Engineer: The target is a nucleotidyltransferase from Thermoprotei.

Target sequence: MSFTLEELAIVLGKLADYGVDFVVIGDTVVQLALKKKELEGDIDLFVIKPSVIVDEQVFIDISEKENWLYTTTEAGTPRLIARVDNKEIPIELYENIFDIYIPEEIISSAKSINVKGRKIRIIKPEEYLVLKAKQGVDIDKLASYIRDLKNIDHKLLIRTINLMPEEERKVIIHRLREAGLTF

Starting minibinder: LEELIRRVEEIIPEAPPLARRNVEKIAKEAREKAAQGNLEAYARALRMIIRIYEIKKKGPVGF

A model of the two together, with the target as the first chain:
């Protein structure tokens, strides 16, 4: 299912209006950097507050008020199914737990972009690439994004790798090289 | 709630130190706040933690 920049702004704007403090992560980061007019897949959010684990009821309440669906991801974390006109747009909600880990420096330095009049905080494409390589899933998609992105900032890439746990860095570098990055 | 706390506390040593921090925090809060109310929120949180842990044991997950 695809959705527009207007629909992205509506959905994320509603969450922000309920007081949810979040940063966009995942494929949306790359799709926006590639200037796509139509976005595909899930919206993935790192939620700073309220806690998606302790304050789960806040998200259940939002879904009831908006007539959205509340469910879970394949990882067991919360998922909202937002409804905009006749579209259903999945929103996956994350915070740091077990193998789901984003260093705070990435979240605190997230940039703010304007999407159809809405300010949205988002990580940088290079940060997405490192995080995706850490996860070790969807490697074909990682390779495709590396091919399509122009002007990858290698200093930022290296800084991001150095934020990750030391024991993971060699595997991350290996996966990025296998996906087509030279460095 | 006590049984859920004990199950989460058993999980904590099985995780690498970085991966366990948020879970340790939540388990500690659950013990401290059990006598103050809001038991359902923490019971739900602990059940979510256990579910996430059991899923991750089956293979890598990502966003």
């Amino acid at each position: 299912m695809s959705f527009t920049l207007e629909e992205l702004a509506i959905v994320l704007g509603k969450l922000a209006d309920y007081g949810v403090d979040f940063v966009v992560i995942g494929d949306t980061v790359v799709q926006l950097a590639l200037k796509k007019k139509e976005l595909e897949g899930d919206i993935d959010l790192f939620v700073i507050k309220p806690s998606v684990i302790v304050d789960e009821q806040v998200f259940i309440d939002i879904s009831e008020k908006e007539n959205w669906l509340y469910t879970t991801t394949e990882a067991g974390t919360p998922r909202l199914i937002a409804r905009v006109d006749n579209k259903e747009i999945p929103i996956e909600l994350y915070e740091n737990i077990f193998d789901i880990y984003i260093p705070e420096e990435i979240i605190s330095s997230a940039k703010s972009i304007n999407v159809k009049g809405r300010k949205i905080r988002i990580i940088k494409p290079e940060e997405y690439l490192v995080l995706k390589a850490k996860q070790g899933v969807d490697i074909d998609k990682l390779a495709s994004y590396i091919r399509d992105l122009k002007n990858i900032d290698h200093k930022l890439l290296i800084r991001t790798i150095n934020l990750m746990p030391e024991e993971e860095r060699k595997v991350i570098i290996h996966r990025l090289r296998e996906a087509g990055l030279t460095f | 709630l006590e049984e859920l706390i004990r199950r989460v506390e058993e999980i904590i040593p099985e995780a690498p130190p970085l991966a366990r921090r948020n879970v340790e925090k939540i388990a500690k809060e659950a013990r401290e706040k059990a006598a103050q109310g809001n038991l359902e929120a923490y019971a739900r949180a602990l059940r979510m933690i256990i579910r996430i842990y059991e899923i991750k044991k089956k293979g890598p997950v990502g966003f």

Analyst: Every structure and binding effect discussed here is computed, not measured.

Engineer: The first trial changes the binder's Ile55 to Pro in helix 3 and Val61 to Lys in the tail loop. What happens?

Analyst: Computed binding goes down sharply. Both original residues rest against target Ala75, and the variant has no reliable placement. Proline may disrupt the helix and lysine may suit a nonpolar contact poorly, but their effects can't be separated.

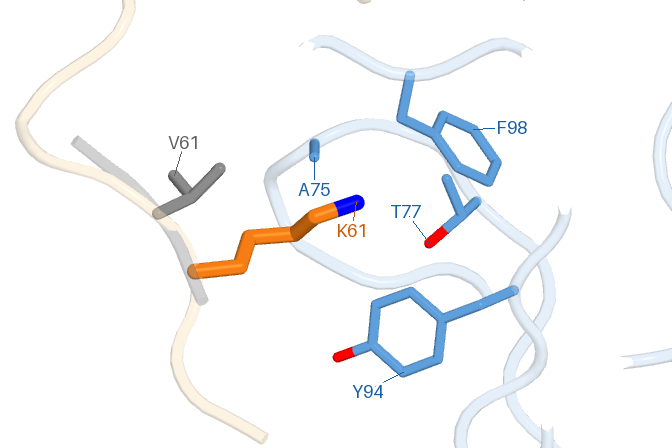
Binder Val61 to Lys, with the old side chain gray, the new one orange, and target Ala75, Thr77, Tyr94 and Phe98 blue. Throughout, dashed lines are the polar contacts of just the one model drawn; the discussion ignores those that don't recur across predictions.

Engineer: What about Leu18 to Val in helix 2, with Ala45 to Pro and Ile49 to Lys in helix 3?

Analyst: That design is far less likely to bind, by the model, and its position is uncertain. Originally, Leu18 touches target Tyr101 and Pro165, Ala45 meets target Ile53 and Val54, and Ile49 meets target Ile53, Ile97 and Phe98. A proline within the helix and a charge in that hydrophobic patch are both plausible causes.

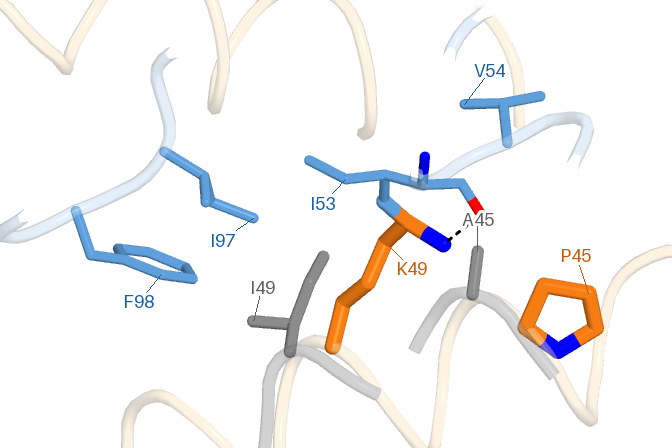
Binder Ile49 to Lys and Ala45 to Pro, with target Ile53, Val54, Ile97 and Phe98.

Engineer: And Ala45 to Leu alone?

Analyst: It is predicted to weaken binding greatly. No dependable complex emerges. Alanine's methyl group sits against target Ile53 and Val54, so leucine probably needs more room than that spot offers.

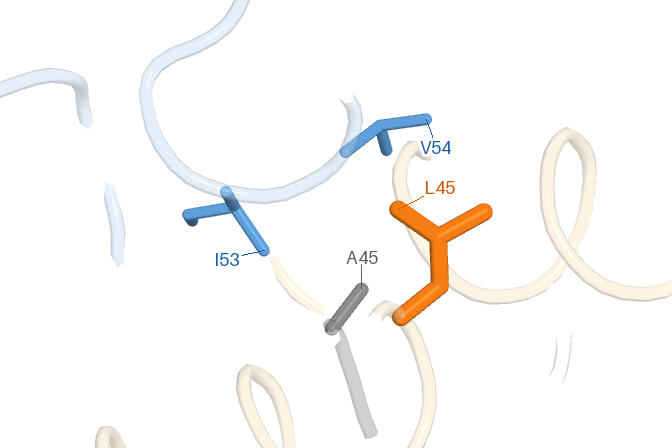
Binder Ala45 to Leu, overlaid on the earlier pose beside target Ile53 and Val54.

Engineer: How does Ile52 to Leu, in helix 3, fare?

Analyst: It underperforms badly in silico, so the starting design remains the current lead. Isoleucine nestles among target Gly76, Thr77, Ile97 and Phe98, whereas the variant can't be placed with confidence. Leucine has the same size but branches farther from the backbone, suggesting that shape matters here.

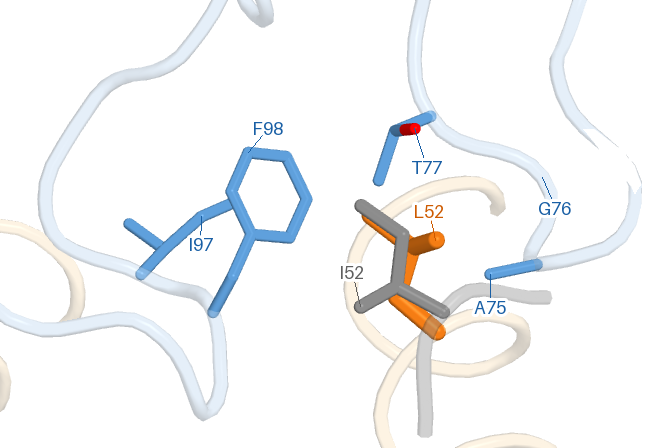
Binder Ile52 to Leu, with target Gly76, Thr77, Ile97 and Phe98.

Engineer: What does Ala45 to Val do?

Analyst: It is expected to enhance affinity, and this becomes the current lead. Valine still touches target Ile53 and Val54, perhaps filling space without leucine's longer reach. Elsewhere, binder Ile26 gains target Ile97, and binder Glu29 replaces Tyr42 against target Val54. Binder Asn22 trades its hydrogen bonds for packing against target Asn96.

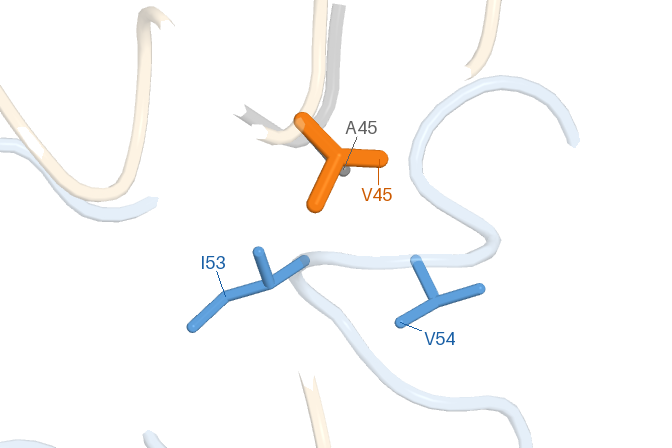
Binder Ala45 to Val, with target Ile53 and Val54.

Engineer: And Met48 to Leu, a turn along the same helix?

Analyst: Computed binding goes down. Methionine spans target Ile53, Glu56 and Pro78, while leucine reaches only Ile53. The longer, flexible side chain seems to follow this surface better.

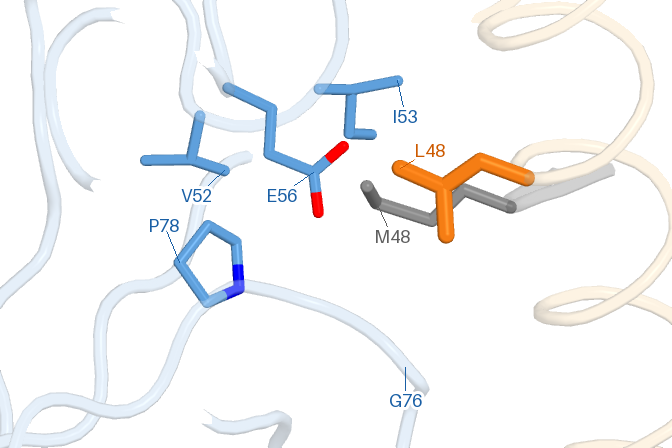
Binder Met48 to Leu, with target Ile53, Glu56 and Pro78.

Engineer: The next trial pairs Ile49 to Leu in helix 3 with Phe63 to His at the tail's tip.

Analyst: The pair is expected to reduce affinity substantially. Phe63 lies against target Ile25, Tyr94, Ile102 and Gln135, with backbone hydrogen bonds to Lys132 and Gln135. The more polar histidine meets only target Val137. Leu49 just grazes target Ile97 and Phe98, where isoleucine rested against Phe98. Either mutation could contribute.

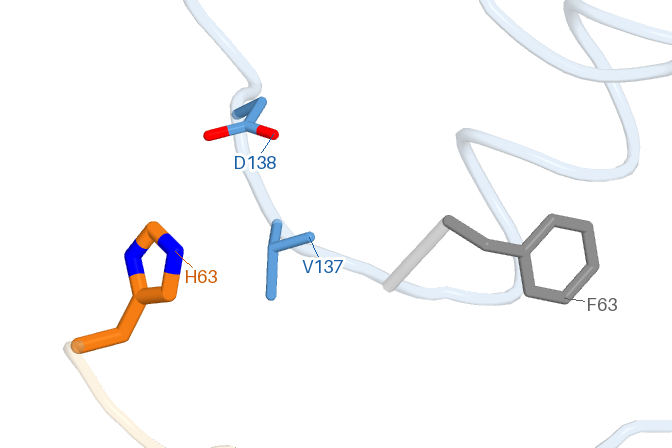
Binder Phe63 to His near target Val137 and Asp138, with the old binder overlaid on the new pose.

Engineer: What about Phe63 to Val by itself?

Analyst: It underperforms in silico. The backbone hydrogen bond to target Gln135 survives, but the one to Lys132 goes, along with the ring's packing. Valine is hydrophobic, yet apparently too short to replace the ring.

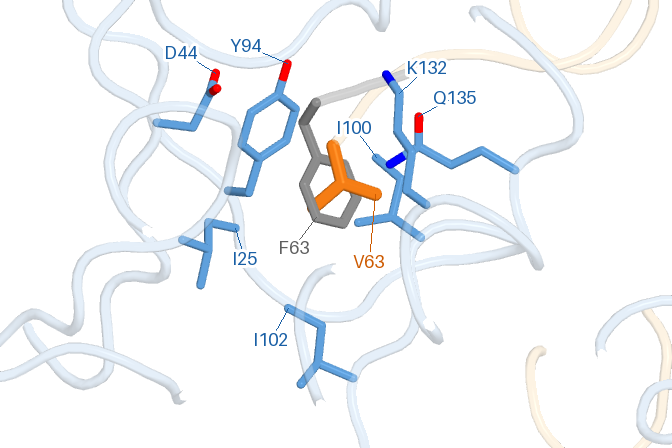
Binder Phe63 to Val, with target Ile25, Tyr94, Ile102, Lys132 and Gln135.

Engineer: Suppose Asn22 to Ser and Lys33 to Ala, both in helix 2, accompany Phe63 to Ala.

Analyst: By the model, binding becomes much less likely, with no trustworthy bound arrangement. In the current lead, Asn22 touches target Asn96, while Lys33 touches target Val54 and forms a salt bridge with Asp55. Shortening both and removing the Phe63 ring probably strips support from several places at once.

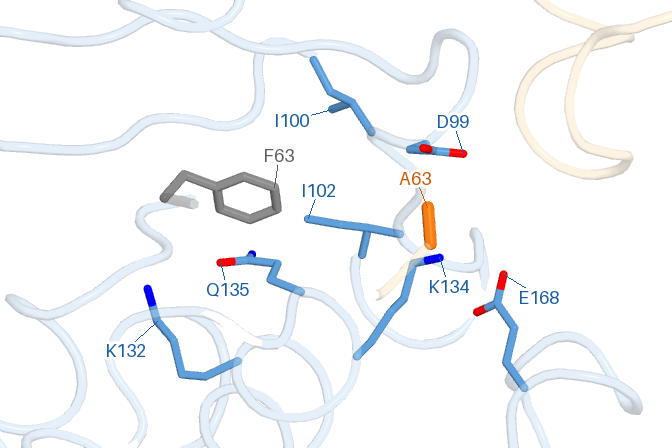
Binder Phe63 to Ala, overlaid on the earlier pose near target Ile100, Ile102, Lys132 and Gln135.

Engineer: How about Ile26 to Lys in helix 2, plus Ile52 to Tyr and Tyr53 to Arg in helix 3?

Analyst: Computed binding falls steeply, and the variant's placement is unresolved. Binder Ile26 normally covers target Ile53, Val54 and Ile97, while binder Ile52 and Tyr53 both touch target Phe98. The mutations bring charges and a bulky ring to a largely nonpolar surface, which may accommodate neither.

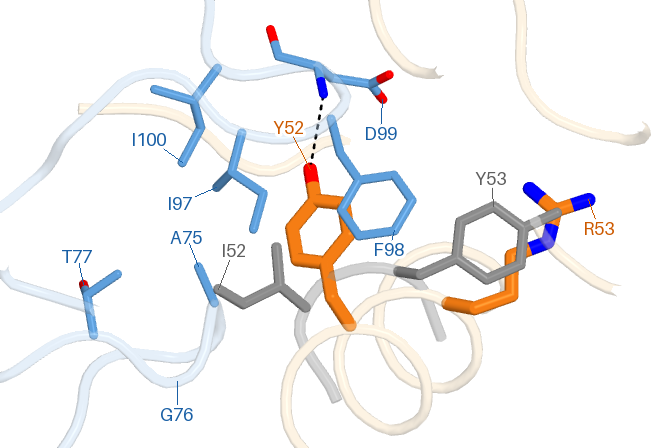
Binder Ile52 to Tyr and Tyr53 to Arg, with target Gly76, Thr77, Ile97 and Phe98.

Engineer: And Val23 to Glu, in helix 2?

Analyst: Predicted binding is essentially unchanged, so valine stays. Glutamate keeps the contact with target Phe98, hydrogen-bonds to its backbone and touches Ile97. Binder Arg21 also gains a salt bridge with target Glu104. These gains may be offset by lost packing at binder Ile26, Val45 and Met48, and by binder Glu29 approaching the similarly charged target Asp55.

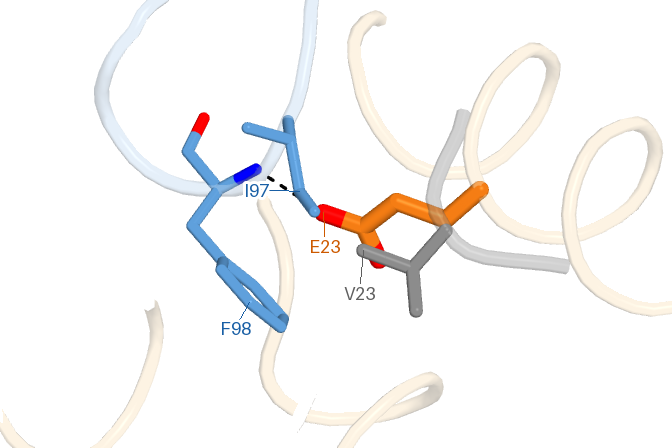
Binder Val23 to Glu, with target Ile97 and Phe98.

Engineer: What comes of Lys28 to Glu in helix 2 with Lys56 to Tyr in helix 3?

Analyst: Together they are predicted to strengthen binding, and both enter the current lead. Tyrosine gives up lysine's salt bridge with target Asp99 but still lies against Phe98 and Asp99. Its ring may suit that aromatic neighbour. Binder position 28 makes no lasting target contact either way, though its charge reversal could still contribute.

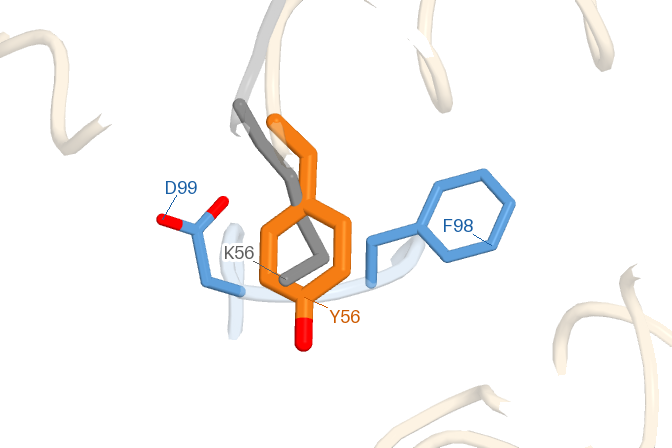
Binder Lys56 to Tyr, with target Phe98 and Asp99.

Engineer: Next are Ile11 to Val, Ala19 to Val and Ile52 to Val, one in each helix.

Analyst: This set is expected to reduce affinity. Val11 only skims target Phe98, which isoleucine rested against, and Val52 loses target Ile53 while keeping Gly76, Ile97 and Phe98. Val19 keeps target Phe98 and adds Tyr101, but binder Val23 loses Phe98. Trimming the isoleucines may cost more than the added contacts return.

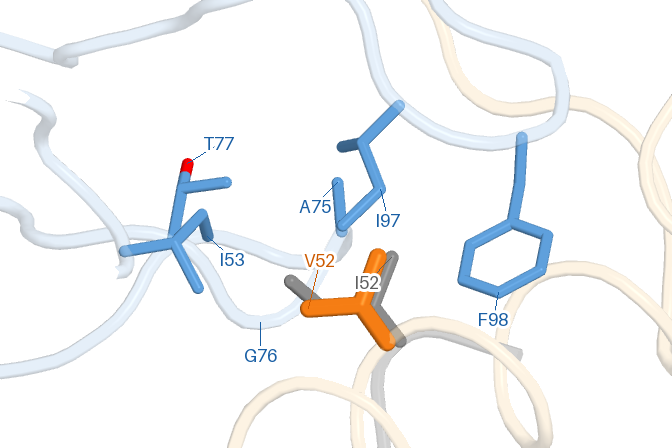
Binder Ile52 to Val, with target Ile53, Gly76, Ile97 and Phe98.

Engineer: What does Ile52 to Ser do alone?

Analyst: It underperforms the current lead by a wide margin in silico. Serine hydrogen-bonds to the backbone of target Ala75 and still touches Phe98, but loses Ile53, Gly76 and Ile97. Binder Arg51 also loses its hydrogen bond to target Gly76, and binder Val61 leaves target Ala75. A polar bond seems a poor substitute for the hydrophobic fit.

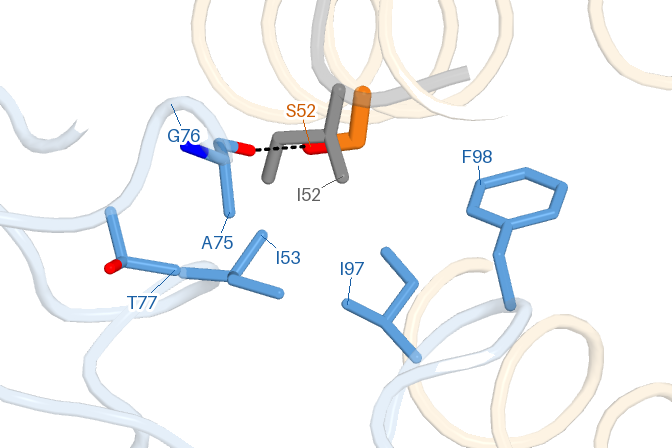
Binder Ile52 to Ser, with target Ile53, Ala75, Gly76, Ile97 and Phe98.

Engineer: And Ile55 to His and Tyr56 to Val in helix 3, with Phe63 to Arg?

Analyst: They are predicted to weaken binding severely. His55 retains target Glu74 and Ala75, but Val56 loses target Phe98 and keeps only Asp99. Arg63 finds no stable hold on the target. Losing both aromatic side chains is a likely explanation, though this trial isolates neither.

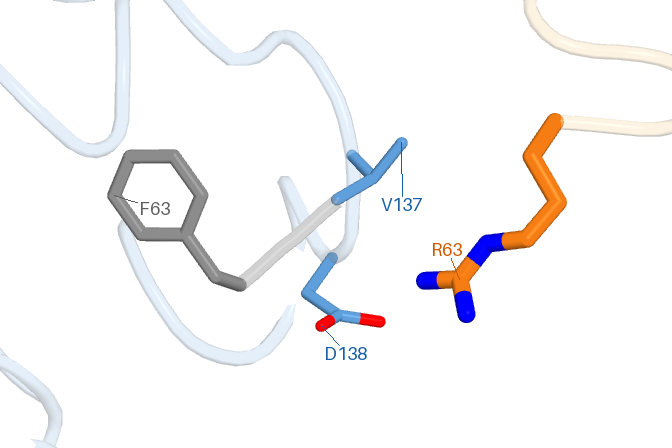
Binder Phe63 to Arg near target Val137 and Asp138, with the old binder overlaid on the new pose.

Engineer: What about Ala15 to Leu in the loop after helix 1, with Leu39 to Phe and Val45 to Ala in helix 3?

Analyst: Computed binding goes up, and all three are kept. Leu15 touches target Phe98 as alanine did, perhaps covering more of it. Binder position 39 has no persistent target contact before or after. Ala45 keeps target Ile53 but loses Val54. Elsewhere, binder Arg44 and Met48 gain packing against target Glu56 and Pro78, respectively, while binder Leu18 loses target Pro165. These contacts don't reveal which mutation helps, or show that alanine beats valine.

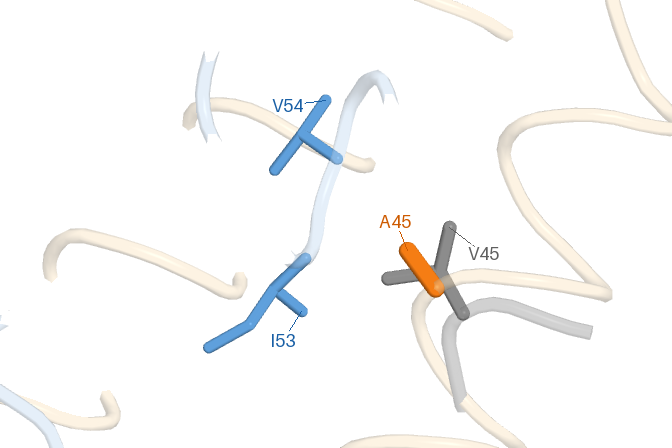
Binder Val45 to Ala, with target Ile53 and Val54.

Engineer: Which design is best overall?

Analyst: That one, which far outperforms the start in silico and has a confidently predicted interface. It carries Ala15 to Leu, Lys28 to Glu, Leu39 to Phe and Lys56 to Tyr, with position 45 back at alanine.

Final sequence: LEELIRRVEEIIPELPPLARRNVEKIAEEAREKAAQGNFEAYARALRMIIRIYEIYKKGPVGF

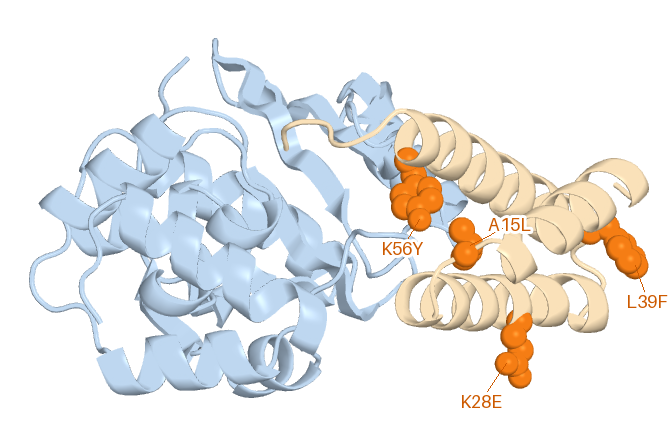
The final complex, with the target pale blue, the binder pale orange and side chains that differ from the start as orange spheres.

Engineer: So what does this target want from a binder?

Analyst: The predictions favor a mostly hydrophobic surround for target Phe98, supplied by binder Ile11, Leu15, Ala19, Val23, Ile49, Ile52, Tyr53 and Tyr56, although position 23 tolerates glutamate. Binder position 52 also reaches target Ile53, Gly76, Thr77 and Ile97, and isoleucine is preferred there even over leucine.

Beside target Ile53, they favor a small alanine or valine at binder position 45 and a flexible methionine at 48. In the tail they favor Phe63, with its ring against target Tyr94 and its backbone bonded to Gln135.

Single mutations argue against leucine at binder positions 45, 48 or 52, serine at 52 and valine at 63. With less certainty, because those mutations come in groups, the predictions also disfavor prolines in helix 3 and positive charges in place of the binder's hydrophobic contact residues.